Editing a nanobody against a bacterial Fido domain-containing protein

Target sequence: MDKALILALYEDVVAASGGVFGVRDEGLLESALARPLNRFLYEGVDDLLELAATYAVGVARNHPFVDGNKRVAFIALGQFLLDNRVILTASDEEATAMMLSVATGAMDIAMLAEWLRLKSVAL

Starting nanobody: EVQLVESGGGVVQPGRSLRLSCAASGFTLSDYIMHWVRQAPGKGLEWIGNIRRRGIIIYNPSLKSLVTISRDDSTNTLYLQMNSLRAEDTAIYYCARGGPFSMFVINPDQAEYWGKGTLVTVSS

Predicted starting complex, target first:
């Protein structure tokens, strides 16, 4: 996924919420964005939903931004799926609750991937 | 009062182009995420794309080569340009205002406000 697109979507999220715009840790952002490709290439993960969940968990837990990490994590997840012709059916409220569970550690990558199977449809 | 009024629909021949308009009142388009959505007869909603506050445009990948979304802030009007129309593009076309973090719209409850729609019929 393109870092420039994620940053543009992050700017949109901050504008909506009035939070503080900023990348807190560039290295943690790069790490979160690189992990899905590394899992695909070196760990044998080829499940689209698990790779999408890897993006979301990485951003939510690495906390690379000053504000809006959970919302950006969800936006990155949705955009990755959309690029692969999958669309989320979850409401904003459902997504917010799910991303909070990810950030607190209550939901891991595998659990999020299963949630996505229930909350997405193929285009 | 928030209002969205679509126009520009009608009967067109396959292969032709059509531009739809969505006139917004009661709010400034550039402060919100705006979507185009369509519903073919007997089908569910199909998300076409959106234009975000800063002008970023995101399309449904299945429609990306056929449509162009634009916004004229001076007239507070949203546009959908459709090219190479096919019979399967026959639908009611809606503009919709998304919530603060809206990404796409495929259910009625995923948008805050909806227009009445404008019918496009592509007839061979």
């Amino acid at each position: 996924m393109d870092k420039a697109l994620i940053l543009a979507l992050y700017e949109d999220v901050v504008a909506a919420s009035g939070g503080v715009f900023g990348v807190r840790d560039e290295g943690l952002l790069e790490s979160a964005l690189a992990r899905p490709l590394n899992r695909f290439l070196y760990e044998g993960v080829d499940d689209l939903l698990e790779l999408a969940a890897t993006y979301a968990v990485g951003v939510a837990r690495n906390h690379p931004f000053v504000d809006g990490n959970k919302r950006v994590a969800f936006i990155a997840l949705g955009q990755f799926l959309l690029d692969n012709r999958v669309i989320l059916t979850a409401s904003d409220e459902e997504a917010t609750a799910m991303m909070l569970s990810v950030a607190t550690g209550a939901m891991d990558i595998a659990m999020l991937a299963e949630w996505l199977r229930l909350k997405s449809v193929a285009l | 009062e928030v209002q969205l009024v679509e126009s520009g629909g009608g009967v067109v021949q396959p292969g032709r182009s059509l531009r739809l308009s969505c006139a917004a009142s009661g709010f400034t388009l550039s402060d919100y995420i705006m979507h185009w959505v369509r519903q073919a007869p007997g089908k569910g909603l199909e998300w076409i794309g959106n234009i975000r506050r800063r002008g970023i445009i995101i399309y449904n990948p299945s429609l990306k080569s056929l449509v162009t979304i634009s916004r004229d802030d001076s007239t507070n009007t949203l546009y959908l340009q459709m090219n190479s129309l096919r019979a399967e593009d026959t639908a009611i076309y809606y503009c919709a205002r998304g919530g603060p973090f809206s990404m796409f719209v495929i259910n009625p409850d995923q948008a805050e406000y909806w227009g009445k729609g404008t019918l496009v019929t592509v007839s061979s």

The site is largely helical. The binder's CDR2 loop faces acidic target Glu11 and Asp12, CDR3 reaches from target Ile75 to the strand at Ile87 and Leu88, and the framework rests on target Leu82. Numbering is sequential along each chain, not by an antibody scheme.

Every structure and outcome here is computed, and none is measured. Each candidate is built from and compared with the reference, the best design so far.

1. Q: What happens with the CDR3 edits Ile106 to Asp and Asn107 to Gln? A: The predicted effect is strongly negative. Ile106 lies against target Ile87 and Thr89, while Asn107 only grazes Thr89. The candidate cannot be placed reliably, so blaming the new charge near a hydrophobic residue is only a guess.

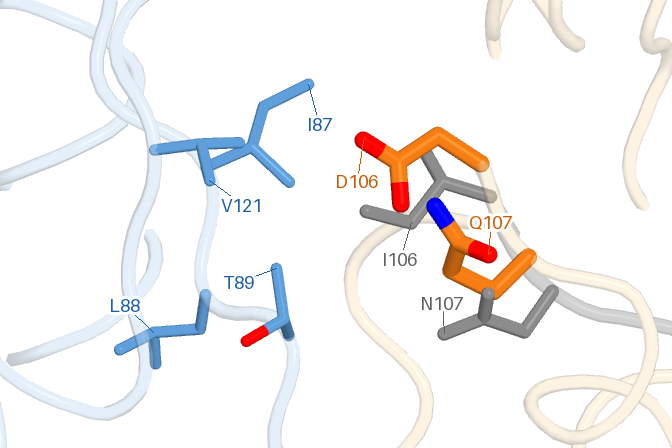
Ile106 to Asp and Asn107 to Gln near target Ile87 and Thr89, with old side chains gray, new ones orange and target residues blue. These views use one predicted model apiece and draw its polar contacts as dashes; the text counts only contacts that most of the models share.

2. Q: What about Arg52 to Lys in CDR2 with Phe104 to Tyr in CDR3? A: Computed binding is about level. Lys52 keeps target Leu9 but loses the salt bridge to Asp12, and Tyr104 keeps target Leu88 but leaves Ile87. Both edits preserve side-chain character, which may explain the tolerance. Neither is kept.

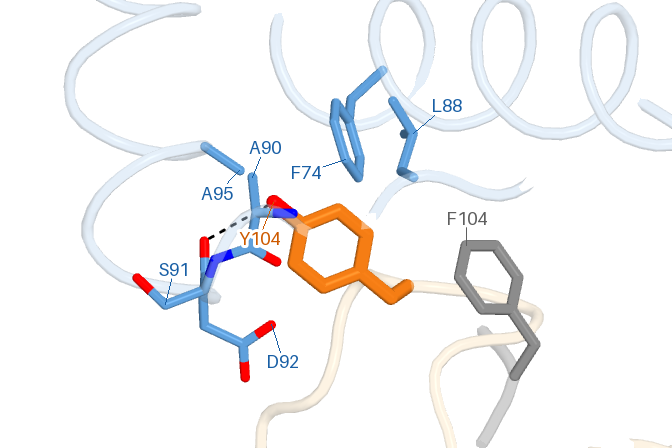
Phe104 to Tyr near target Phe74, Leu88 and Asp92, with the old binder laid onto the new pose.

3. Q: How do Arg54 to Ser in CDR2 and Phe101 to Tyr in CDR3 fare? A: The prediction hardly moves, and the reference stays. Ser54 gives up a salt bridge to target Glu11, while Tyr101 holds target Ala16 and Arg71 but loses Val13. That bridge seems dispensable.

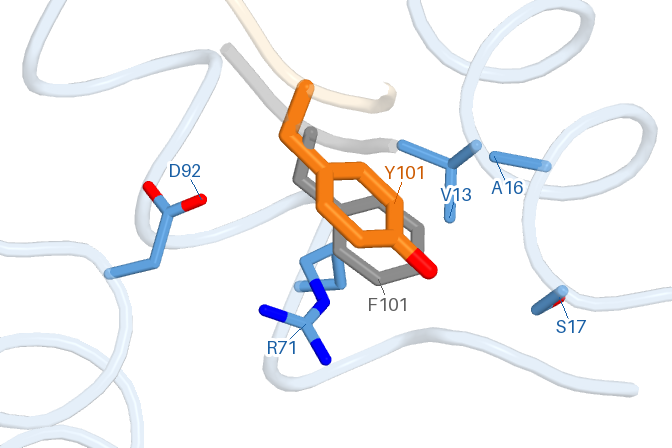
Phe101 to Tyr beside target Val13, Ala16 and Arg71.

4. Q: What follows from Pro100 to Phe and Phe104 to Leu, both in CDR3? A: The candidate comes out far behind in the prediction. In the reference, Pro100 brushes target Ala16 and Phe104 covers target Ile87 and Leu88. No dependable pose emerges afterward. Removing proline may loosen the loop, but the edits cannot be separated.

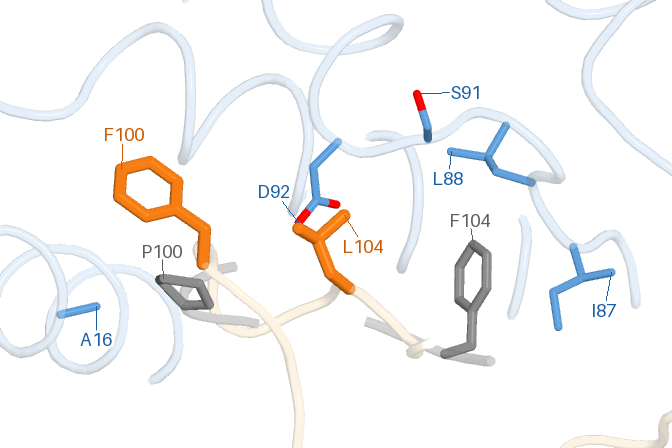
Pro100 to Phe and Phe104 to Leu, laid onto the earlier pose, near target Ala16, Ile87 and Leu88.

5. Q: What does Ile33 to Arg do in CDR1? A: The predicted effect is neutral, so the edit is dropped. A glancing contact with target Asp12 becomes a salt bridge. Binder Arg52 and Arg53 already pair with that carboxylate, so another positive charge may add little.

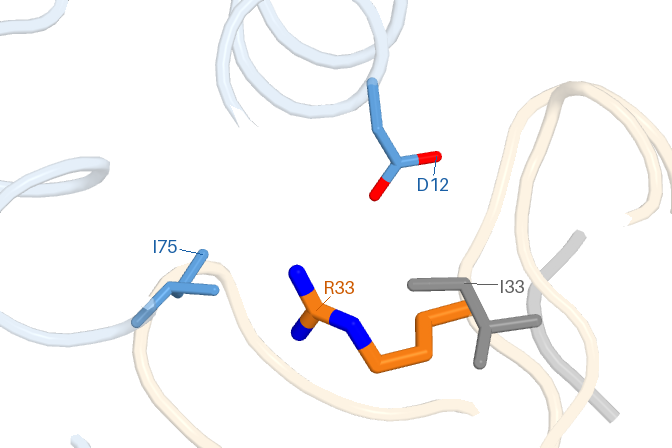
Ile33 to Arg with target Asp12 and Ile75.

6. Q: And Arg54 to Thr with Asn107 to Ser? A: Expected affinity is about the same, and neither edit is retained. Thr54 touches target Glu11 and Asp12 without a salt bridge, and Ser107 loses a faint contact with target Thr89. Again the Glu11 bridge looks optional.

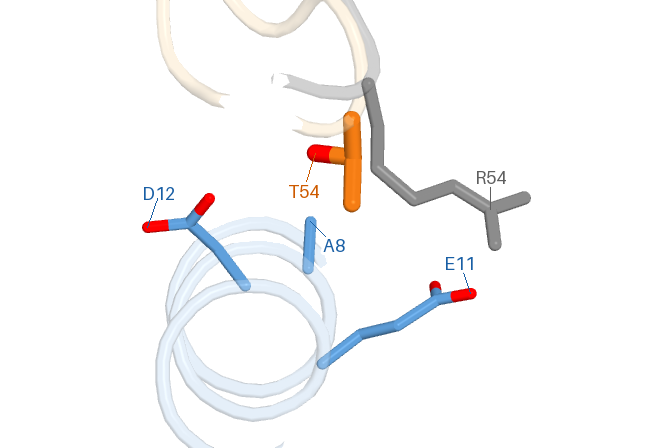
Arg54 to Thr near target Ala8, Glu11 and Asp12.

7. Q: Where do Arg53 to Lys in CDR2 and Met103 to Arg in CDR3 lead? A: Computed binding goes down. Arg53 grips both the backbone and side chain of target Asp12, and Met103 leans on target Ile75 and Gln79. Lysine may grip less well, or arginine may suit methionine's partly hydrophobic site poorly; the new pose is too uncertain to tell.

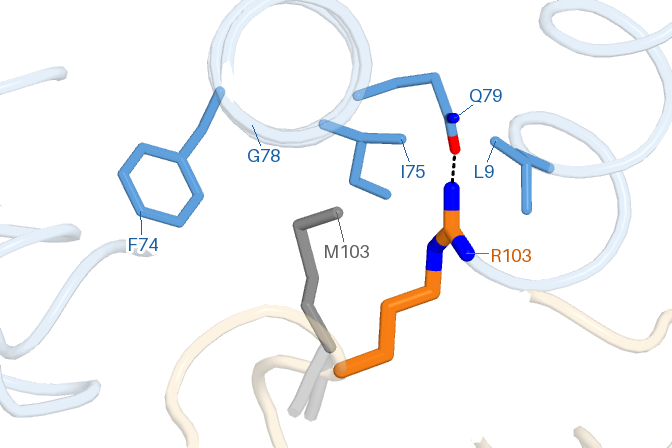
Met103 to Arg among target Phe74, Ile75 and Gln79.

8. Q: What comes of Ile33 to His with Arg53 to Met? A: The prediction is roughly a tie, leaving the reference in place. Met53 loses the salt bridge to target Asp12, but hydrogen-bonds to that residue through backbone and touches Ala15 and Ala16. His33 adds a hydrogen bond to target Asp12, perhaps compensating.

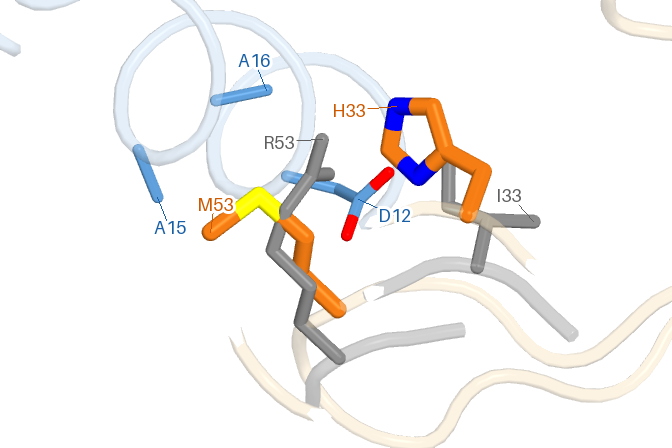
Arg53 to Met and Ile33 to His near target Asp12, Ala15 and Ala16.

9. Q: How does Phe104 to Gln fare? A: It is predicted to boost binding and enters the reference. The ring's contacts with target Ile87 and Leu88 give way to packing against Phe74 and hydrogen bonds to Asp92 and the Ala90 backbone. An amide can satisfy polar groups that a phenyl ring cannot, a likely reason. Binder Met103 also gains target Phe74 and Asp92.

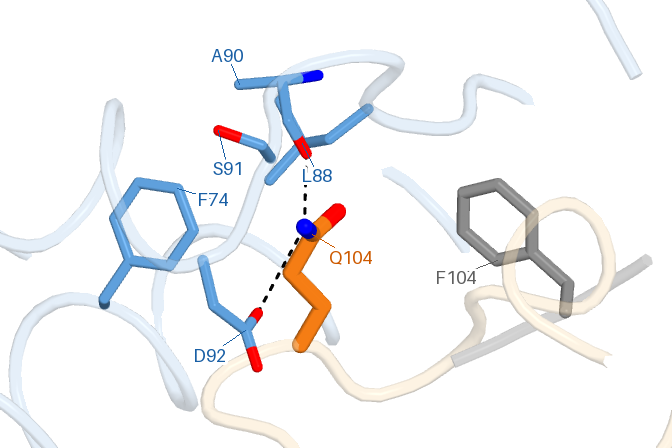
Phe104 to Gln near target Phe74, Ala90 and Asp92, with the old binder laid onto the new pose.

10. Q: What about Arg52 to Trp with Gln110 to Asp in CDR3? A: The pair comes out ahead in the prediction, and both edits carry forward. Trp52 trades a salt bridge for broad contact with target Leu9 and Asp12; the pose shifts, and binder Arg53 takes up the bridge. Gln110 by now only skims target Ser91 and Asp92, and Asp110 has no steady partner. The contacts point to tryptophan, without isolating it.

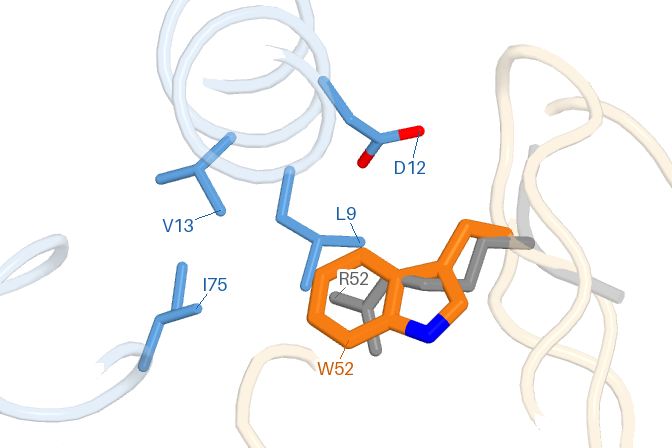
Arg52 to Trp beside target Leu9, Asp12 and Ile75.

11. Q: What do Arg53 to Asn and Met103 to Ser do? A: They are expected to reduce affinity sharply. Asn53 still touches target Asp12 but loses the salt bridge and Ala16. Ser103 leaves target Ile75 and Gly78 and scarcely reaches Phe74. Both side chains may be too short, though their shares of the loss are unknown.

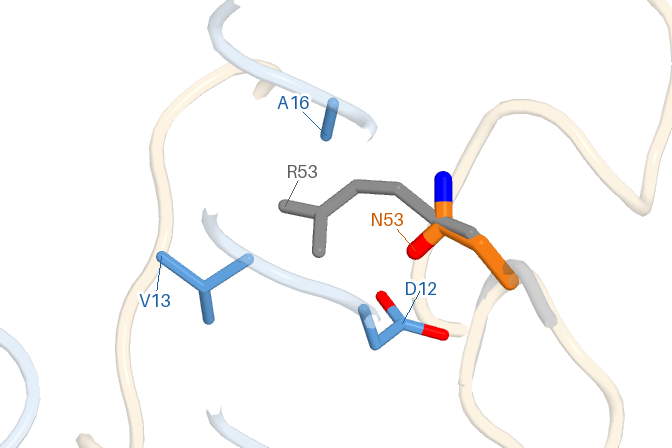
Arg53 to Asn near target Asp12, Val13 and Ala16.

12. Q: What follows from Ile56 to Val in CDR2 with Ile106 to Tyr? A: Computed binding goes up, making this the reference. Val56 keeps target Leu9 and releases Ala8. As the pose shifts, position 106 moves from target Ile87 to Phe74, Gly78 and Leu82, hydrogen-bonding to Gln79 and the backbones of Ile75 and Gln79. Glycine plausibly leaves room on the helix for a ring with a polar tip. Binder Trp47 now covers target Ile87.

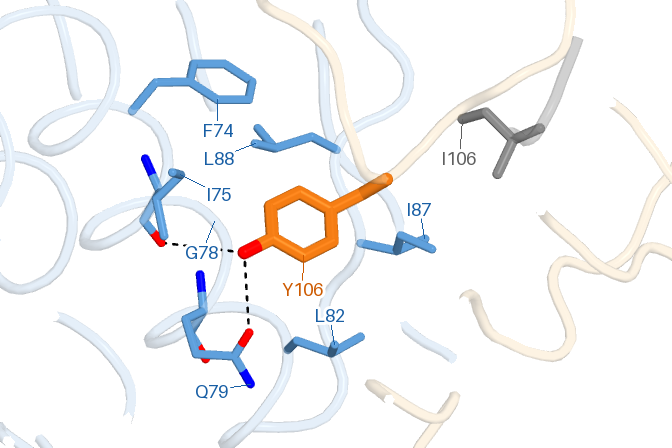
Ile106 to Tyr near target Phe74, Gly78, Gln79 and Leu82, with the old binder laid onto the new pose.

13. Q: And Trp52 to Pro? A: The predicted effect is large and negative. Tryptophan spans target Leu9, Asp12 and Ile75, whereas proline reaches only Asp12. Lost hydrophobic cover is a likely cause, and proline may also distort CDR2, where Arg54 loses its bonds to target Glu11 and Asp12.

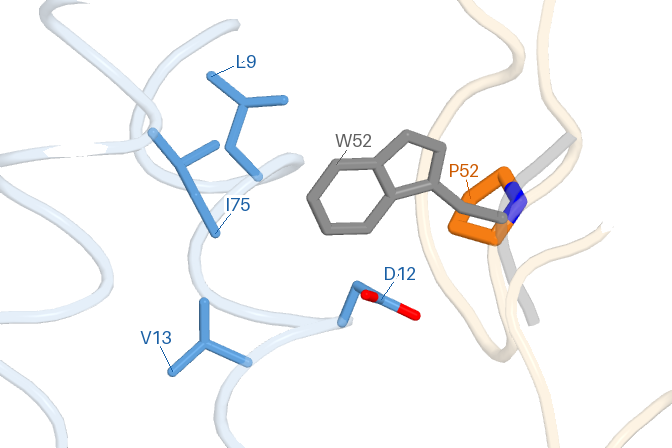
Trp52 to Pro with target Leu9, Asp12 and Ile75.

14. Q: How does Tyr106 to His compare? A: It is predicted to diminish binding. Histidine sits on target Ile87, giving up tyrosine's packing and hydrogen bonds along the helix from Phe74 to Leu82. This single edit suggests that tyrosine's reach and hydroxyl matter beyond simply having a ring.

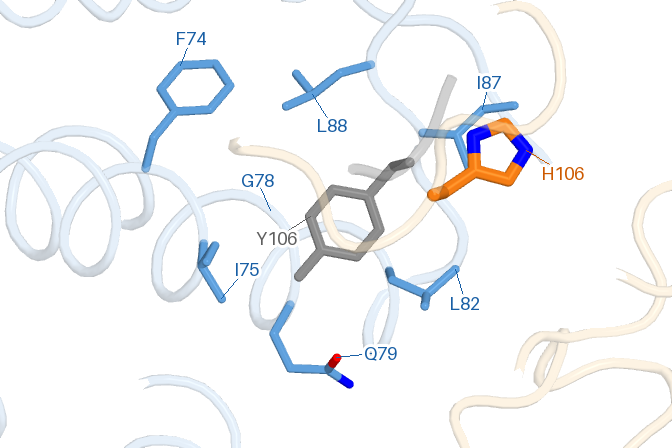
Tyr106 to His near target Phe74, Gln79, Leu82 and Ile87.

15. Q: What does Arg53 to Tyr do? A: It comes out behind in the prediction. Tyrosine keeps contact with target Asp12 and Ala16 and removes a like charge near Arg71, but forfeits the salt bridge. That loss probably matters here; the tolerated Met53 of candidate 8 has Arg52 and His33 available to engage Asp12.

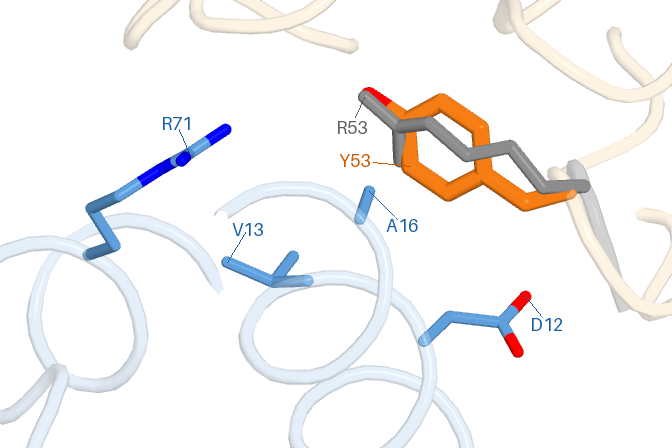
Arg53 to Tyr beside target Asp12, Ala16 and Arg71.

16. Q: What happens with Trp52 to Arg and Tyr106 to Ile? A: Computed binding goes down steeply. Arg52 regains its bridge to target Asp12 but leaves Leu9 and Ile75, while binder Arg53 loses its own bridge. Ile106 retreats from the target helix to Ile87. The aromatic pair appears important, though this candidate cannot divide the credit.

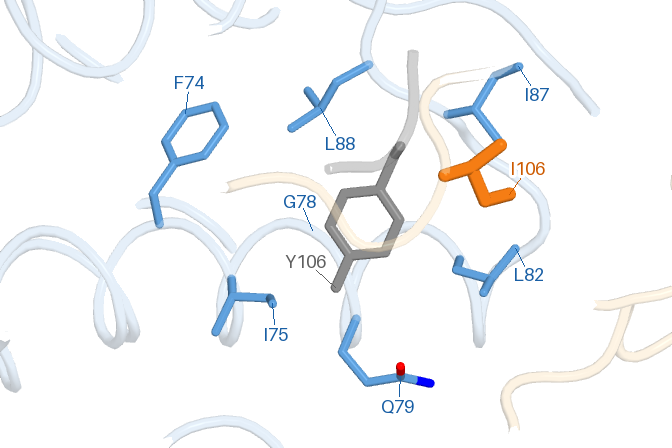
Tyr106 to Ile near target Phe74, Gly78, Leu82 and Ile87.

17. Q: What about Phe101 to Ile? A: Expected affinity is essentially unchanged, and the reference stands. Phe101 now rests only on target Ser17, and isoleucine just brushes target Arg71, suggesting a peripheral position.

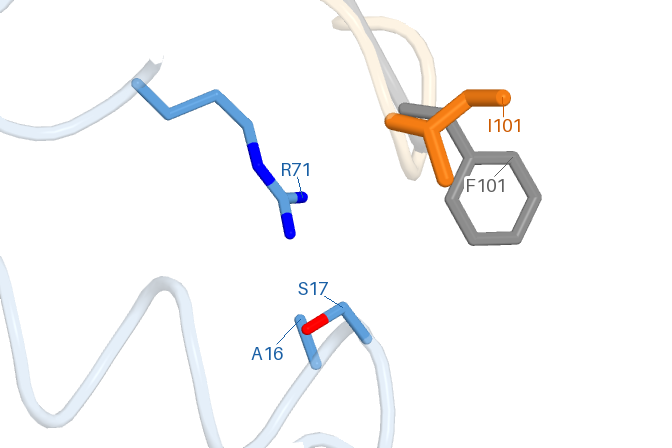
Phe101 to Ile near target Ala16, Ser17 and Arg71.

The best design is candidate 12, far ahead of the start in the prediction and with a confidently modelled interface. It carries Arg52 to Trp, Ile56 to Val, Phe104 to Gln, Ile106 to Tyr and Gln110 to Asp.

Final sequence: EVQLVESGGGVVQPGRSLRLSCAASGFTLSDYIMHWVRQAPGKGLEWIGNIWRRGVIIYNPSLKSLVTISRDDSTNTLYLQMNSLRAEDTAIYYCARGGPFSMQVYNPDDAEYWGKGTLVTVSS

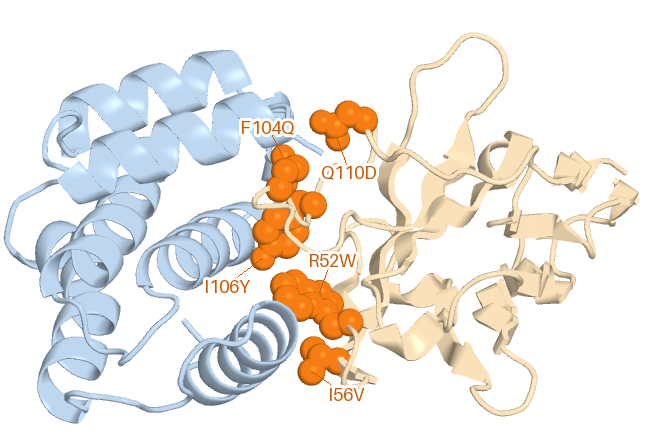
The whole final complex, target pale blue and binder pale orange, with side chains that differ from the start as orange spheres.

What does this target want? In CDR2, the predictions favor a large aromatic at 52 over target Leu9 and Ile75, beside an arginine at 53 paired with target Asp12. In CDR3, they favor an amide at 104 for target Ala90 and Asp92, and tyrosine at 106 against the target helix around Gly78. A long, uncharged side chain seems to suit 103, where methionine ends up among target Phe74, Ala95 and Met99, although that position is never edited alone. Val56 and Asp110 have no separately established benefit.

The predictions tolerate the changes tried at binder positions 33, 54 and 101, and do not reward extra positive charge at target Asp12. They disfavor proline at 52, tyrosine at 53, shortening 53 and 103 together, and smaller replacements for Tyr106.